Q: The target is the UPF0235 protein CMH81_03230 from Nitrospirales: MGRPLVATSQNSTIVTVRVLPRSSHDKICGVVDGIIRLRVSAPPVDGKANARCITLLSKELGIPVSAVQIMRGERSRVKLLRIQGMSEHEIFTKLE

The starting nanobody, numbered sequentially, is: QVQLQESGGGLVQAGGSLRLSCAASGYGFGARGMGWYRQAPGKEREFVAAINIFRSTNYADSVKGRFTISRDNAKNTVYLQMNSLKPEDTAVYYCAAKRGSAEEFPYWGQGTQVTVSS

Structure prediction before any mutation:
Amino acid sequence: MGRPLVATSQNSTIVTVRVLPRSSHDKICGVVDGIIRLRVSAPPVDGKANARCITLLSKELGIPVSAVQIMRGERSRVKLLRIQGMSEHEIFTKLE
Amino acid sequence: QVQLQESGGGLVQAGGSLRLSCAASGYGFGARGMGWYRQAPGKEREFVAAINIFRSTNYADSVKGRFTISRDNAKNTVYLQMNSLKPEDTAVYYCAAKRGSAEEFPYWGQGTQVTVSS
Repeated sequence: MGRPLVATSQNSTIVTVRVLPRSSHDKICGVVDGIIRLRVSAPPVDGKANARCITLLSKELGIPVSAVQIMRGERSRVKLLRIQGMSEHEIFTKLE
Repeated sequence: QVQLQESGGGLVQAGGSLRLSCAASGYGFGARGMGWYRQAPGKEREFVAAINIFRSTNYADSVKGRFTISRDNAKNTVYLQMNSLKPEDTAVYYCAAKRGSAEEFPYWGQGTQVTVSS
């Protein structure tokens, strides 16, 4: 049986997300030069936009919500997120 | 794609100051980490300073306290203020930009010469 690697071997990727102006539906708008573009149906109030970004990315990437974390930019339209279990190439391929 | 153009280099006496500018064109300046590197003749290109999208900065030990990196996202420009210049700072200075959150700087300007005379 292949030995599972300890937590230090878990693939974790930091991505830059730009939240475009609010829309009626949450959607991924593509990847431009390594920057994920998306829209969510919430203003940046009480963290609702953050929760929607996490949920949207979890759904689009097919990974659990717990694998998506906002690292910085909670109150900014440009956010840094950590994605566990996927390489940058895998992430961008699914979102493009 | 992003394109970078440095300016502000020149000849300056030791102890003097220069301010370098790097104008960026292309998508997403405010979403990119930016940096400065330098290369003296016969030496490898070396890191000088970086600034991330939240304006946190990082400096090589040799320039800490003398150089300041900053950015103006409205003008798509990154700056390097260089004070207390030494002959050892003589180099071609390159502006560099990241692709998204990647650690690498794949985009580079053509460089601007800084010469510090004693």

A: All structures and binding effects here are computed predictions, not experimental findings.

Q: Do the binder changes p.Gly28Phe and p.Asn52Asp tend to improve or spoil binding?

A: They improve predicted binding and form the new baseline. In CDR1, Gly28 only grazes target Ile35, whereas Phe28 rests against target Arg18, Val32, Ile35 and Arg37, though binder Tyr27 loses contacts. In CDR2, Asp52 turns a faint contact with target Arg72 into a salt bridge. Either change could be responsible.

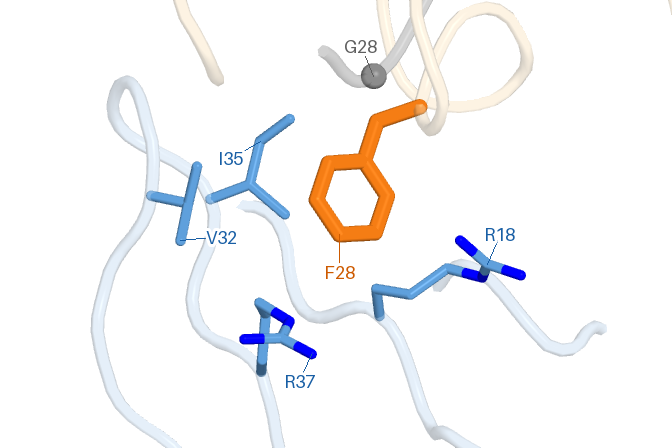
Position 28 in p.Gly28Phe beside target Arg18, Val32, Ile35 and Arg37, with the old side chain gray, the new orange and the target blue. These views use one predicted model apiece and draw its polar contacts as dashes; some don't hold up in repeat predictions, and the text doesn't count them.

Q: Does the design with p.Gly30Asp and p.Ser101Ala bind more poorly than the baseline, as my colleague thinks?

A: No, it is predicted to bind more strongly, and both changes stay. Gly30 has no lasting contact, but Asp30 pairs with positively charged target Arg18 and Arg77. In CDR3, Ala101 gives up serine's hydroxyl bonds, yet still touches target Ile14 and Val15 and bonds to target Thr16 through its backbone.

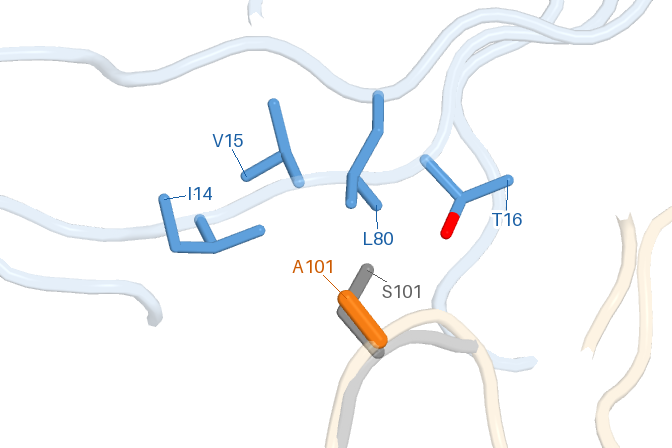
p.Ser101Ala near target Ile14, Val15 and Thr16.

Q: Are p.Ile53Phe and p.Phe54Ile harmful or helpful together?

A: Harmful, the predictions suggest, so the baseline stands. Phe53 reaches beyond target Val78 to Arg72, Gly73, Lys79 and Leu80, while Ile54 keeps Arg72 but loses Gly73 and Leu80. The ring may fit better at 54.

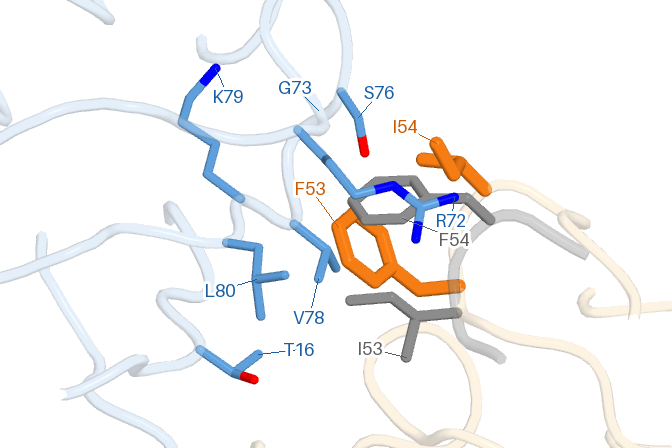
p.Ile53Phe and p.Phe54Ile near target Arg72, Val78 and Leu80.

Q: Do p.Phe28Tyr and p.Gly100Arg improve or spoil binding?

A: They spoil predicted binding badly, leaving no reliable pose. In the baseline, Phe28 lies against target Arg18, Leu20 and Arg37, and Gly100 bonds backbone to backbone with target Asp33. That close approach may leave no room for arginine.

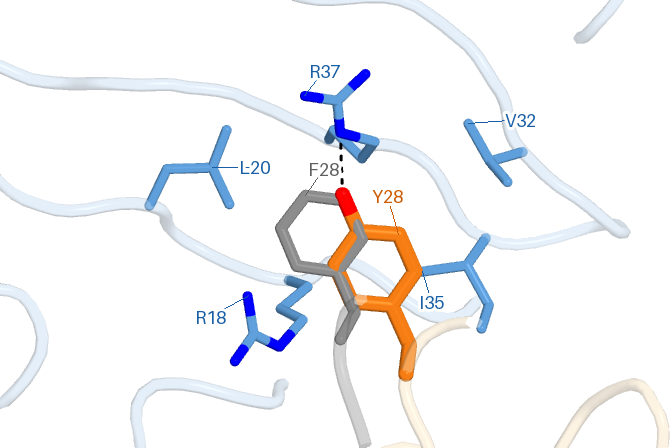
p.Phe28Tyr near target Arg18, Leu20 and Arg37.

Q: Is binding poorer with p.Phe28Leu, p.Ile53Val and p.Ser56Asp?

A: No, modelled binding is stronger, making this the baseline. Leu28 trades target Arg18 and Leu20 for hydrophobic Val32 and Ile35, retaining Arg37. The smaller Val53 keeps target Val78, which binder Phe54 now also reaches. Asp56 forms a salt bridge with target Arg72, which serine only brushes, though binder Asp30 loses its bridge to target Arg77.

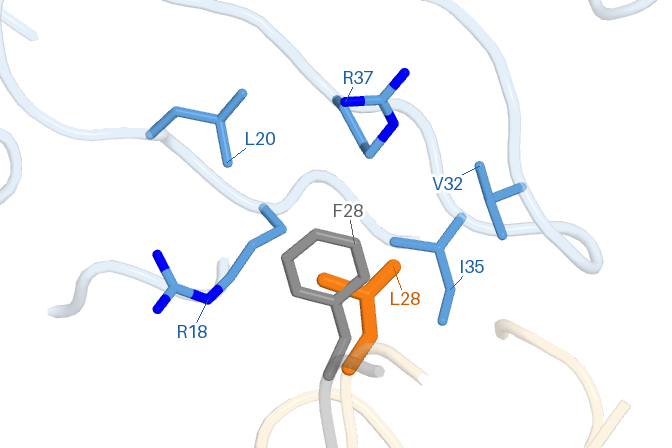
p.Phe28Leu near target Val32, Ile35 and Arg37.

Q: Is combining p.Arg99Glu and p.Gly100Phe harmful or helpful?

A: Very harmful in the prediction, with no dependable pose. Arg99 touches target Asp33 and pairs with target Glu88, both of which would probably repel glutamate. Phenylalanine may also crowd Gly100's backbone bond.

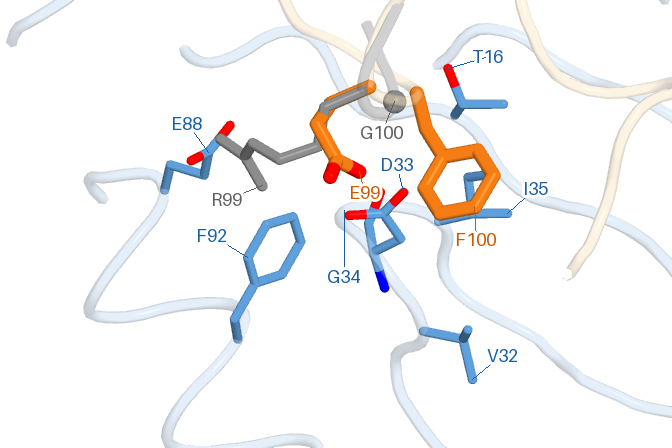
p.Arg99Glu and p.Gly100Phe, overlaid on the earlier pose, near target Asp33 and Glu88.

Q: What do p.Arg99Lys and p.Tyr107Ser do to binding?

A: They weaken it in the prediction. Lys99 remains positive and touches target Asp33, but misses the salt bridge to target Glu88. Ser107 loses both the packing and the hydrogen bond that tyrosine offers target Asp33, perhaps for lack of reach.

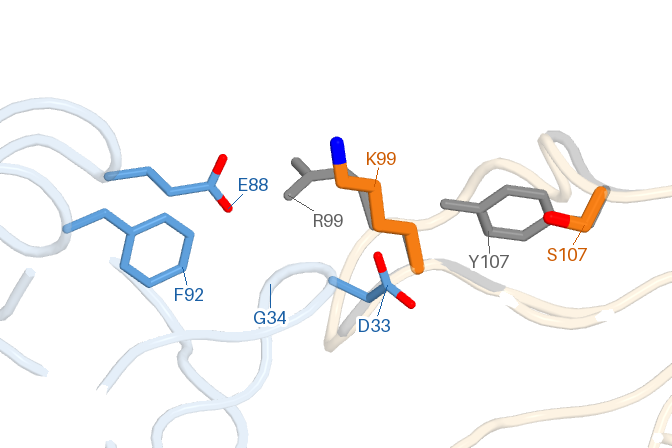
p.Arg99Lys and p.Tyr107Ser near target Asp33 and Glu88.

Q: Does the design with p.Tyr27Asn, p.Phe54Met and p.Arg99Asp fall below the baseline?

A: Yes, predicted binding is far poorer, and the pose is uncertain. The changes remove Tyr27's ring from target Val32 and Arg37, and Phe54's from target Arg72, Gly73, Val78 and Leu80. Asp99 would also put negative charge beside target Glu88. Their separate costs are unknown.

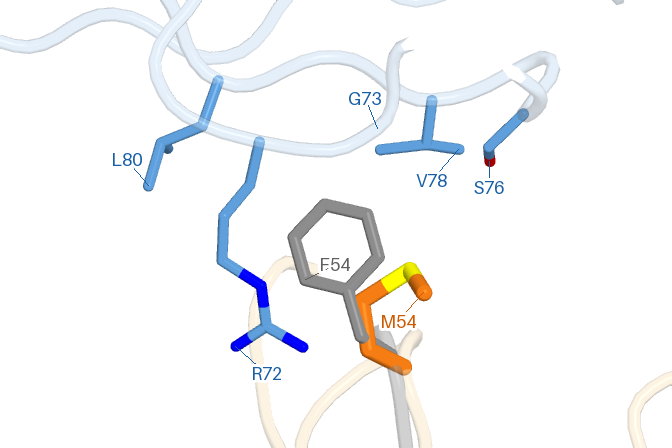
p.Phe54Met, overlaid on the earlier pose, near target Arg72, Val78 and Leu80.

Q: Are p.Tyr27Phe, p.Leu28Ile and p.Arg32Asn harmful or helpful?

A: Very harmful, as modelled. Phe27 leaves target Val32 and Arg37, and Ile28 swaps target Val32 for Arg18. Short, neutral Asn32 loses arginine's salt bridge to target Asp33 and only skims that residue and Ile35.

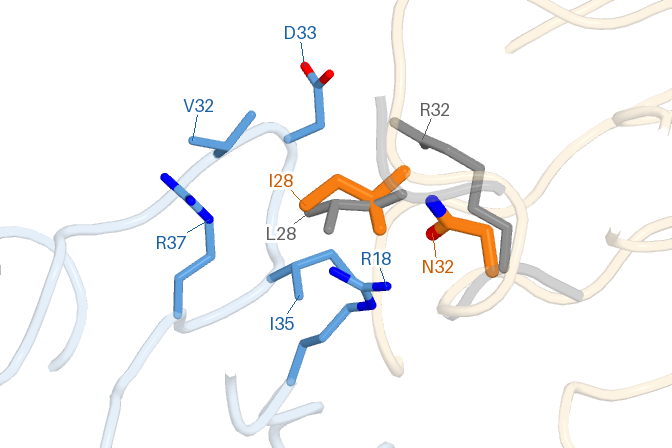
p.Leu28Ile and p.Arg32Asn near target Val32, Asp33 and Ile35.

Q: Do p.Asp30Thr and p.Tyr107Met improve or spoil binding?

A: They are predicted to spoil it severely. Uncharged Thr30 gives up the salt bridge to target Arg18, and Met107 loses tyrosine's hold on target Asp33. Binder Arg99's bridge to target Glu88 also disappears.

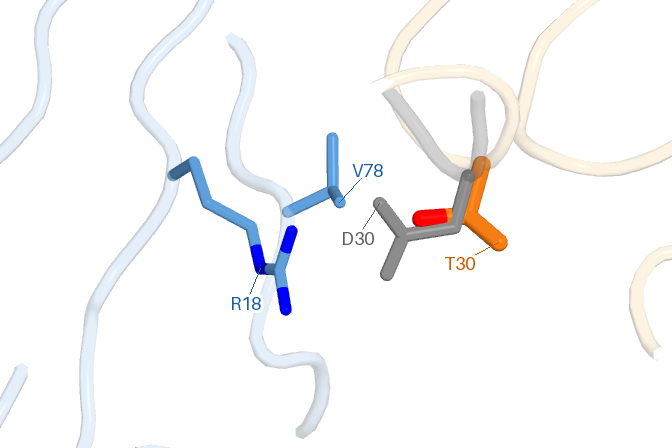
p.Asp30Thr near target Arg18 and Val78.

Q: Is my colleague right to expect poorer binding from p.Arg32Tyr, p.Asp56Ser and p.Pro106Ala?

A: No, predicted binding is much stronger, and this becomes the baseline. Tyr32 replaces the salt bridge to target Asp33 with a hydrogen bond, still packing against Asp33 and Ile35. The backbone of binder framework residue Val2 also bonds to target Asp33. Restoring Ser56 sacrifices a bridge to target Arg72, and neither residue at 106 makes lasting contact. These contacts do not readily explain so large a gain.

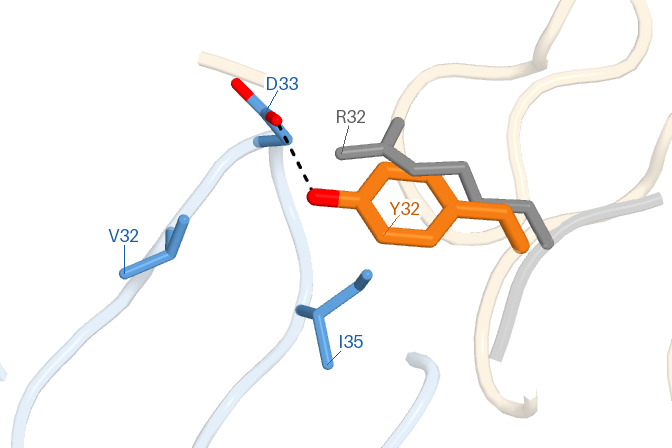
p.Arg32Tyr near target Val32, Asp33 and Ile35.

Q: Is pairing p.Ser56Thr with p.Gly100Tyr harmful or helpful?

A: Very harmful, by the predictions. Thr56 gains a hydrogen bond to target Arg72, but Tyr100 abandons target Asp33 for Arg72 and Leu80. Binder Ala101 loses target Ile14 and Val15, suggesting that CDR3 is displaced.

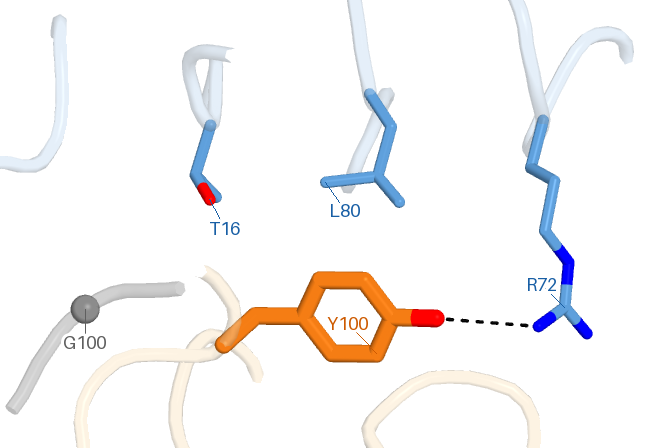
p.Gly100Tyr near target Arg72 and Leu80, with the old binder overlaid on the new pose.

Q: How do p.Tyr27His and p.Asp30Val affect binding?

A: Predicted binding drops sharply. His27 loses the hydrogen bond Tyr27 makes to target Arg37 in this baseline. Val30 touches target Arg18 and Val78, but cannot replace aspartate's salt bridges to target Arg18 and Arg77.

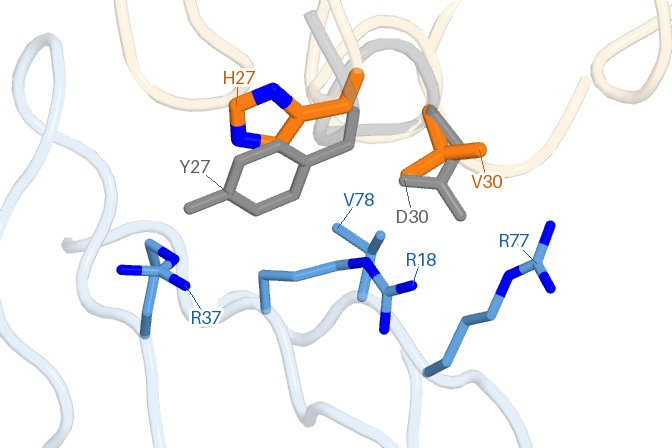
p.Tyr27His and p.Asp30Val near target Arg18, Arg37 and Arg77.

Q: Is the design with p.Ala31Gly and p.Val53Ile weaker than the baseline?

A: Yes, far weaker as computed. Ala31 nestles among target Arg18, Ile35 and Val78, whereas glycine, lacking the methyl, makes only glancing contacts. Ile53 adds target Leu80, but binder Phe54 loses target Val78, and binder Val2 and Gly100 lose their bonds to target Asp33.

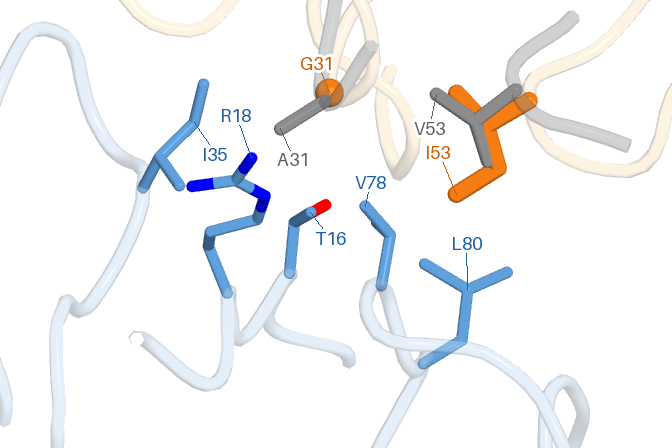
p.Ala31Gly and p.Val53Ile near target Ile35, Val78 and Leu80.

Q: Are p.Ala31Phe and p.Ser56Thr harmful or helpful?

A: Very harmful in the model, with no trustworthy pose. Ser56 is peripheral, and an earlier design with Thr56 retains a pose. The likelier cause is a ring too large for alanine's place between target Ile35 and Val78.

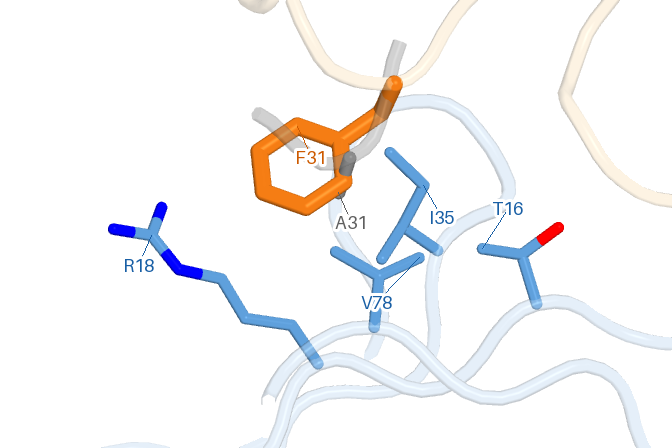
p.Ala31Phe near target Arg18, Ile35 and Val78.

Q: Do p.Leu28Ile, p.Gly100Ala and p.Ala101Ser improve or spoil binding?

A: They greatly weaken predicted binding. Ile28 loses target Val32 and Arg37, while Ser101 regains hydroxyl bonds to target Thr16. Ala100 touches Thr16 but loses the backbone bond to target Asp33, so even a methyl may be too much here.

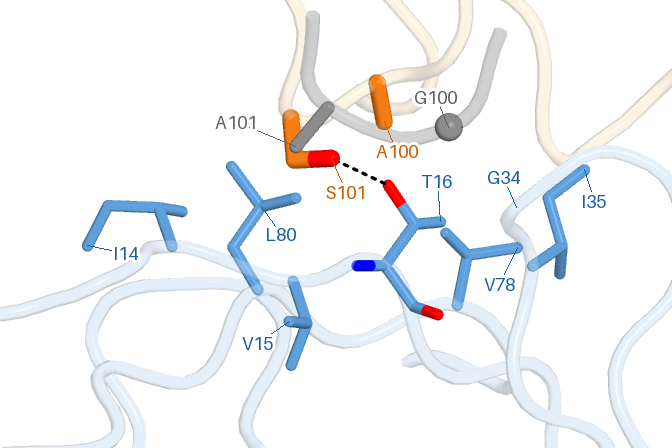
p.Gly100Ala and p.Ala101Ser near target Ile14, Val15 and Thr16.

Q: Do p.Tyr32Asp and p.Asp52Pro give poorer binding?

A: Yes, much poorer in the prediction, and no clear pose emerges. Asp32 would replace a hydrogen-bonding ring with a like charge beside target Asp33. Pro52 cannot keep the salt bridge to target Arg72 and may distort CDR2.

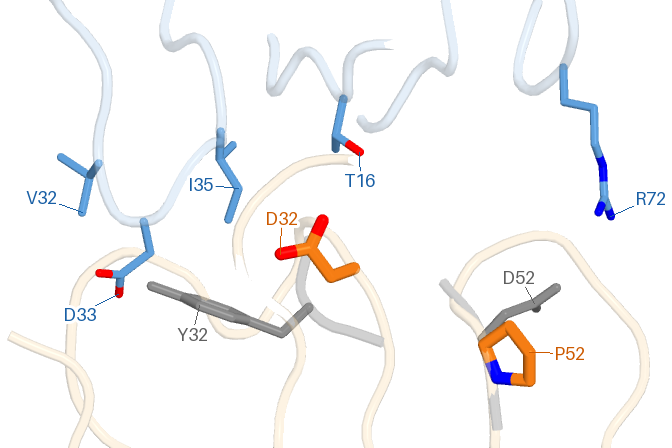
p.Tyr32Asp and p.Asp52Pro, overlaid on the earlier pose, near target Asp33 and Arg72.

Q: Are p.Leu28Met, p.Asp30Tyr and p.Ser56Asn harmful or helpful?

A: Very harmful, as computed, without a credible pose. Methionine may fit less well than leucine against target Arg18, Val32 and Arg37, and Tyr30 removes the charge that pairs with target Arg18 and Arg77. Ser56 has little contact to lose.

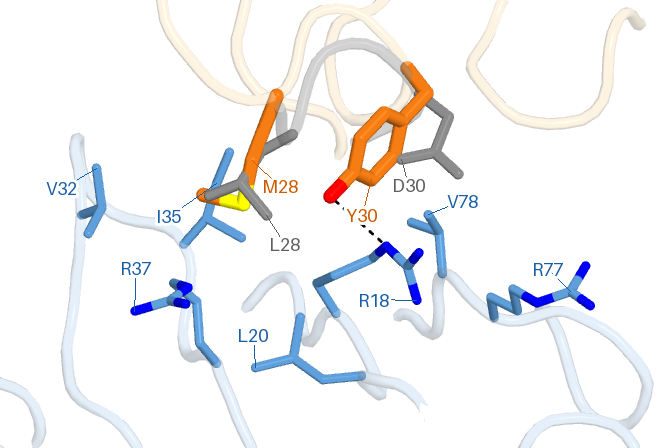
p.Leu28Met and p.Asp30Tyr near target Arg18, Arg37 and Arg77.

Q: Do p.Asp30Glu, p.Tyr32Trp and p.Arg99Gln improve or spoil binding?

A: They spoil predicted binding markedly. Glu30 keeps the bridge to target Arg18 but not Arg77. Trp32 packs against target Asp33 and Ile35 without tyrosine's hydrogen bond. Gln99 leaves target Asp33, Gly34, Glu88 and Phe92 for Thr16 and Ile35, and binder Gly100's backbone bond breaks.

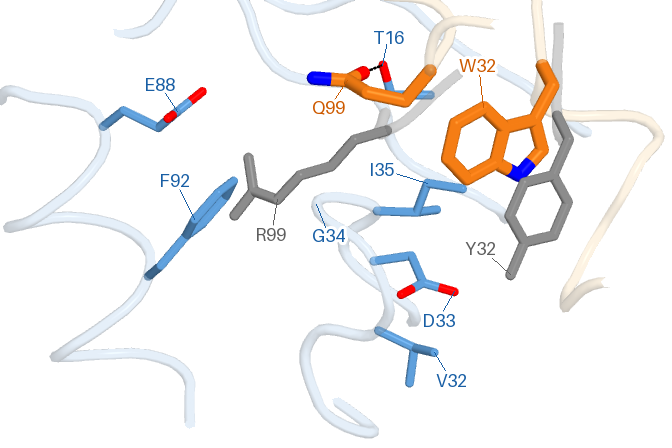
p.Tyr32Trp and p.Arg99Gln near target Asp33, Ile35 and Glu88.

Q: Which design is best overall?

A: The baseline carrying p.Gly28Leu, p.Gly30Asp, p.Arg32Tyr, p.Asn52Asp, p.Ile53Val, p.Ser101Ala and p.Pro106Ala has a confidently modelled interface and is predicted to bind far better than the start: QVQLQESGGGLVQAGGSLRLSCAASGYLFDAYGMGWYRQAPGKEREFVAAIDVFRSTNYADSVKGRFTISRDNAKNTVYLQMNSLKPEDTAVYYCAAKRGAAEEFAYWGQGTQVTVSS

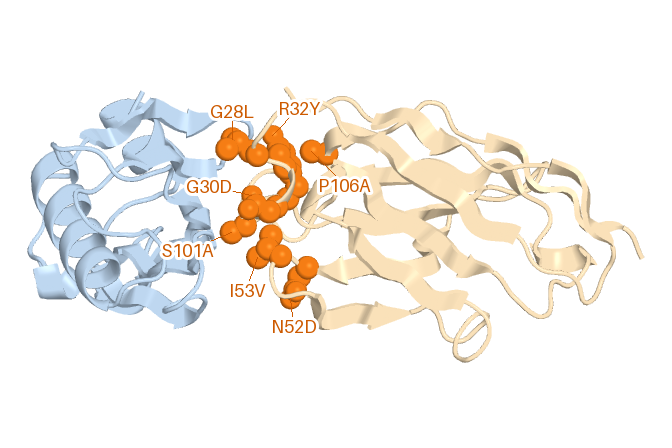
The final complex, target pale blue and binder pale orange, with side chains that differ from the start as orange spheres.

Q: What does this target want from a binder?

A: The predictions favor surrounding target Asp33 with hydrogen bonds from binder Tyr32, Tyr107 and the backbones of Val2 and Gly100. They favor complementary charges: binder Asp30 for target Arg18 and Arg77, Asp52 for target Arg72, and Arg99 for target Glu88.

Binder Tyr27 bonds to target Arg37, while Leu28, Ala31, Val53 and Phe54 cover the largely hydrophobic strand surface of target Val32, Ile35, Val78 and Leu80. Binder Ala101 sits against target Ile14 to Thr16.

Because changes come in groups, individual preferences remain inferences. The predictions argue against any side chain at binder position 100, anything but alanine at 31, acids at 32 or 99, and giving up the charge at 30 or the tyrosines at 27 and 107.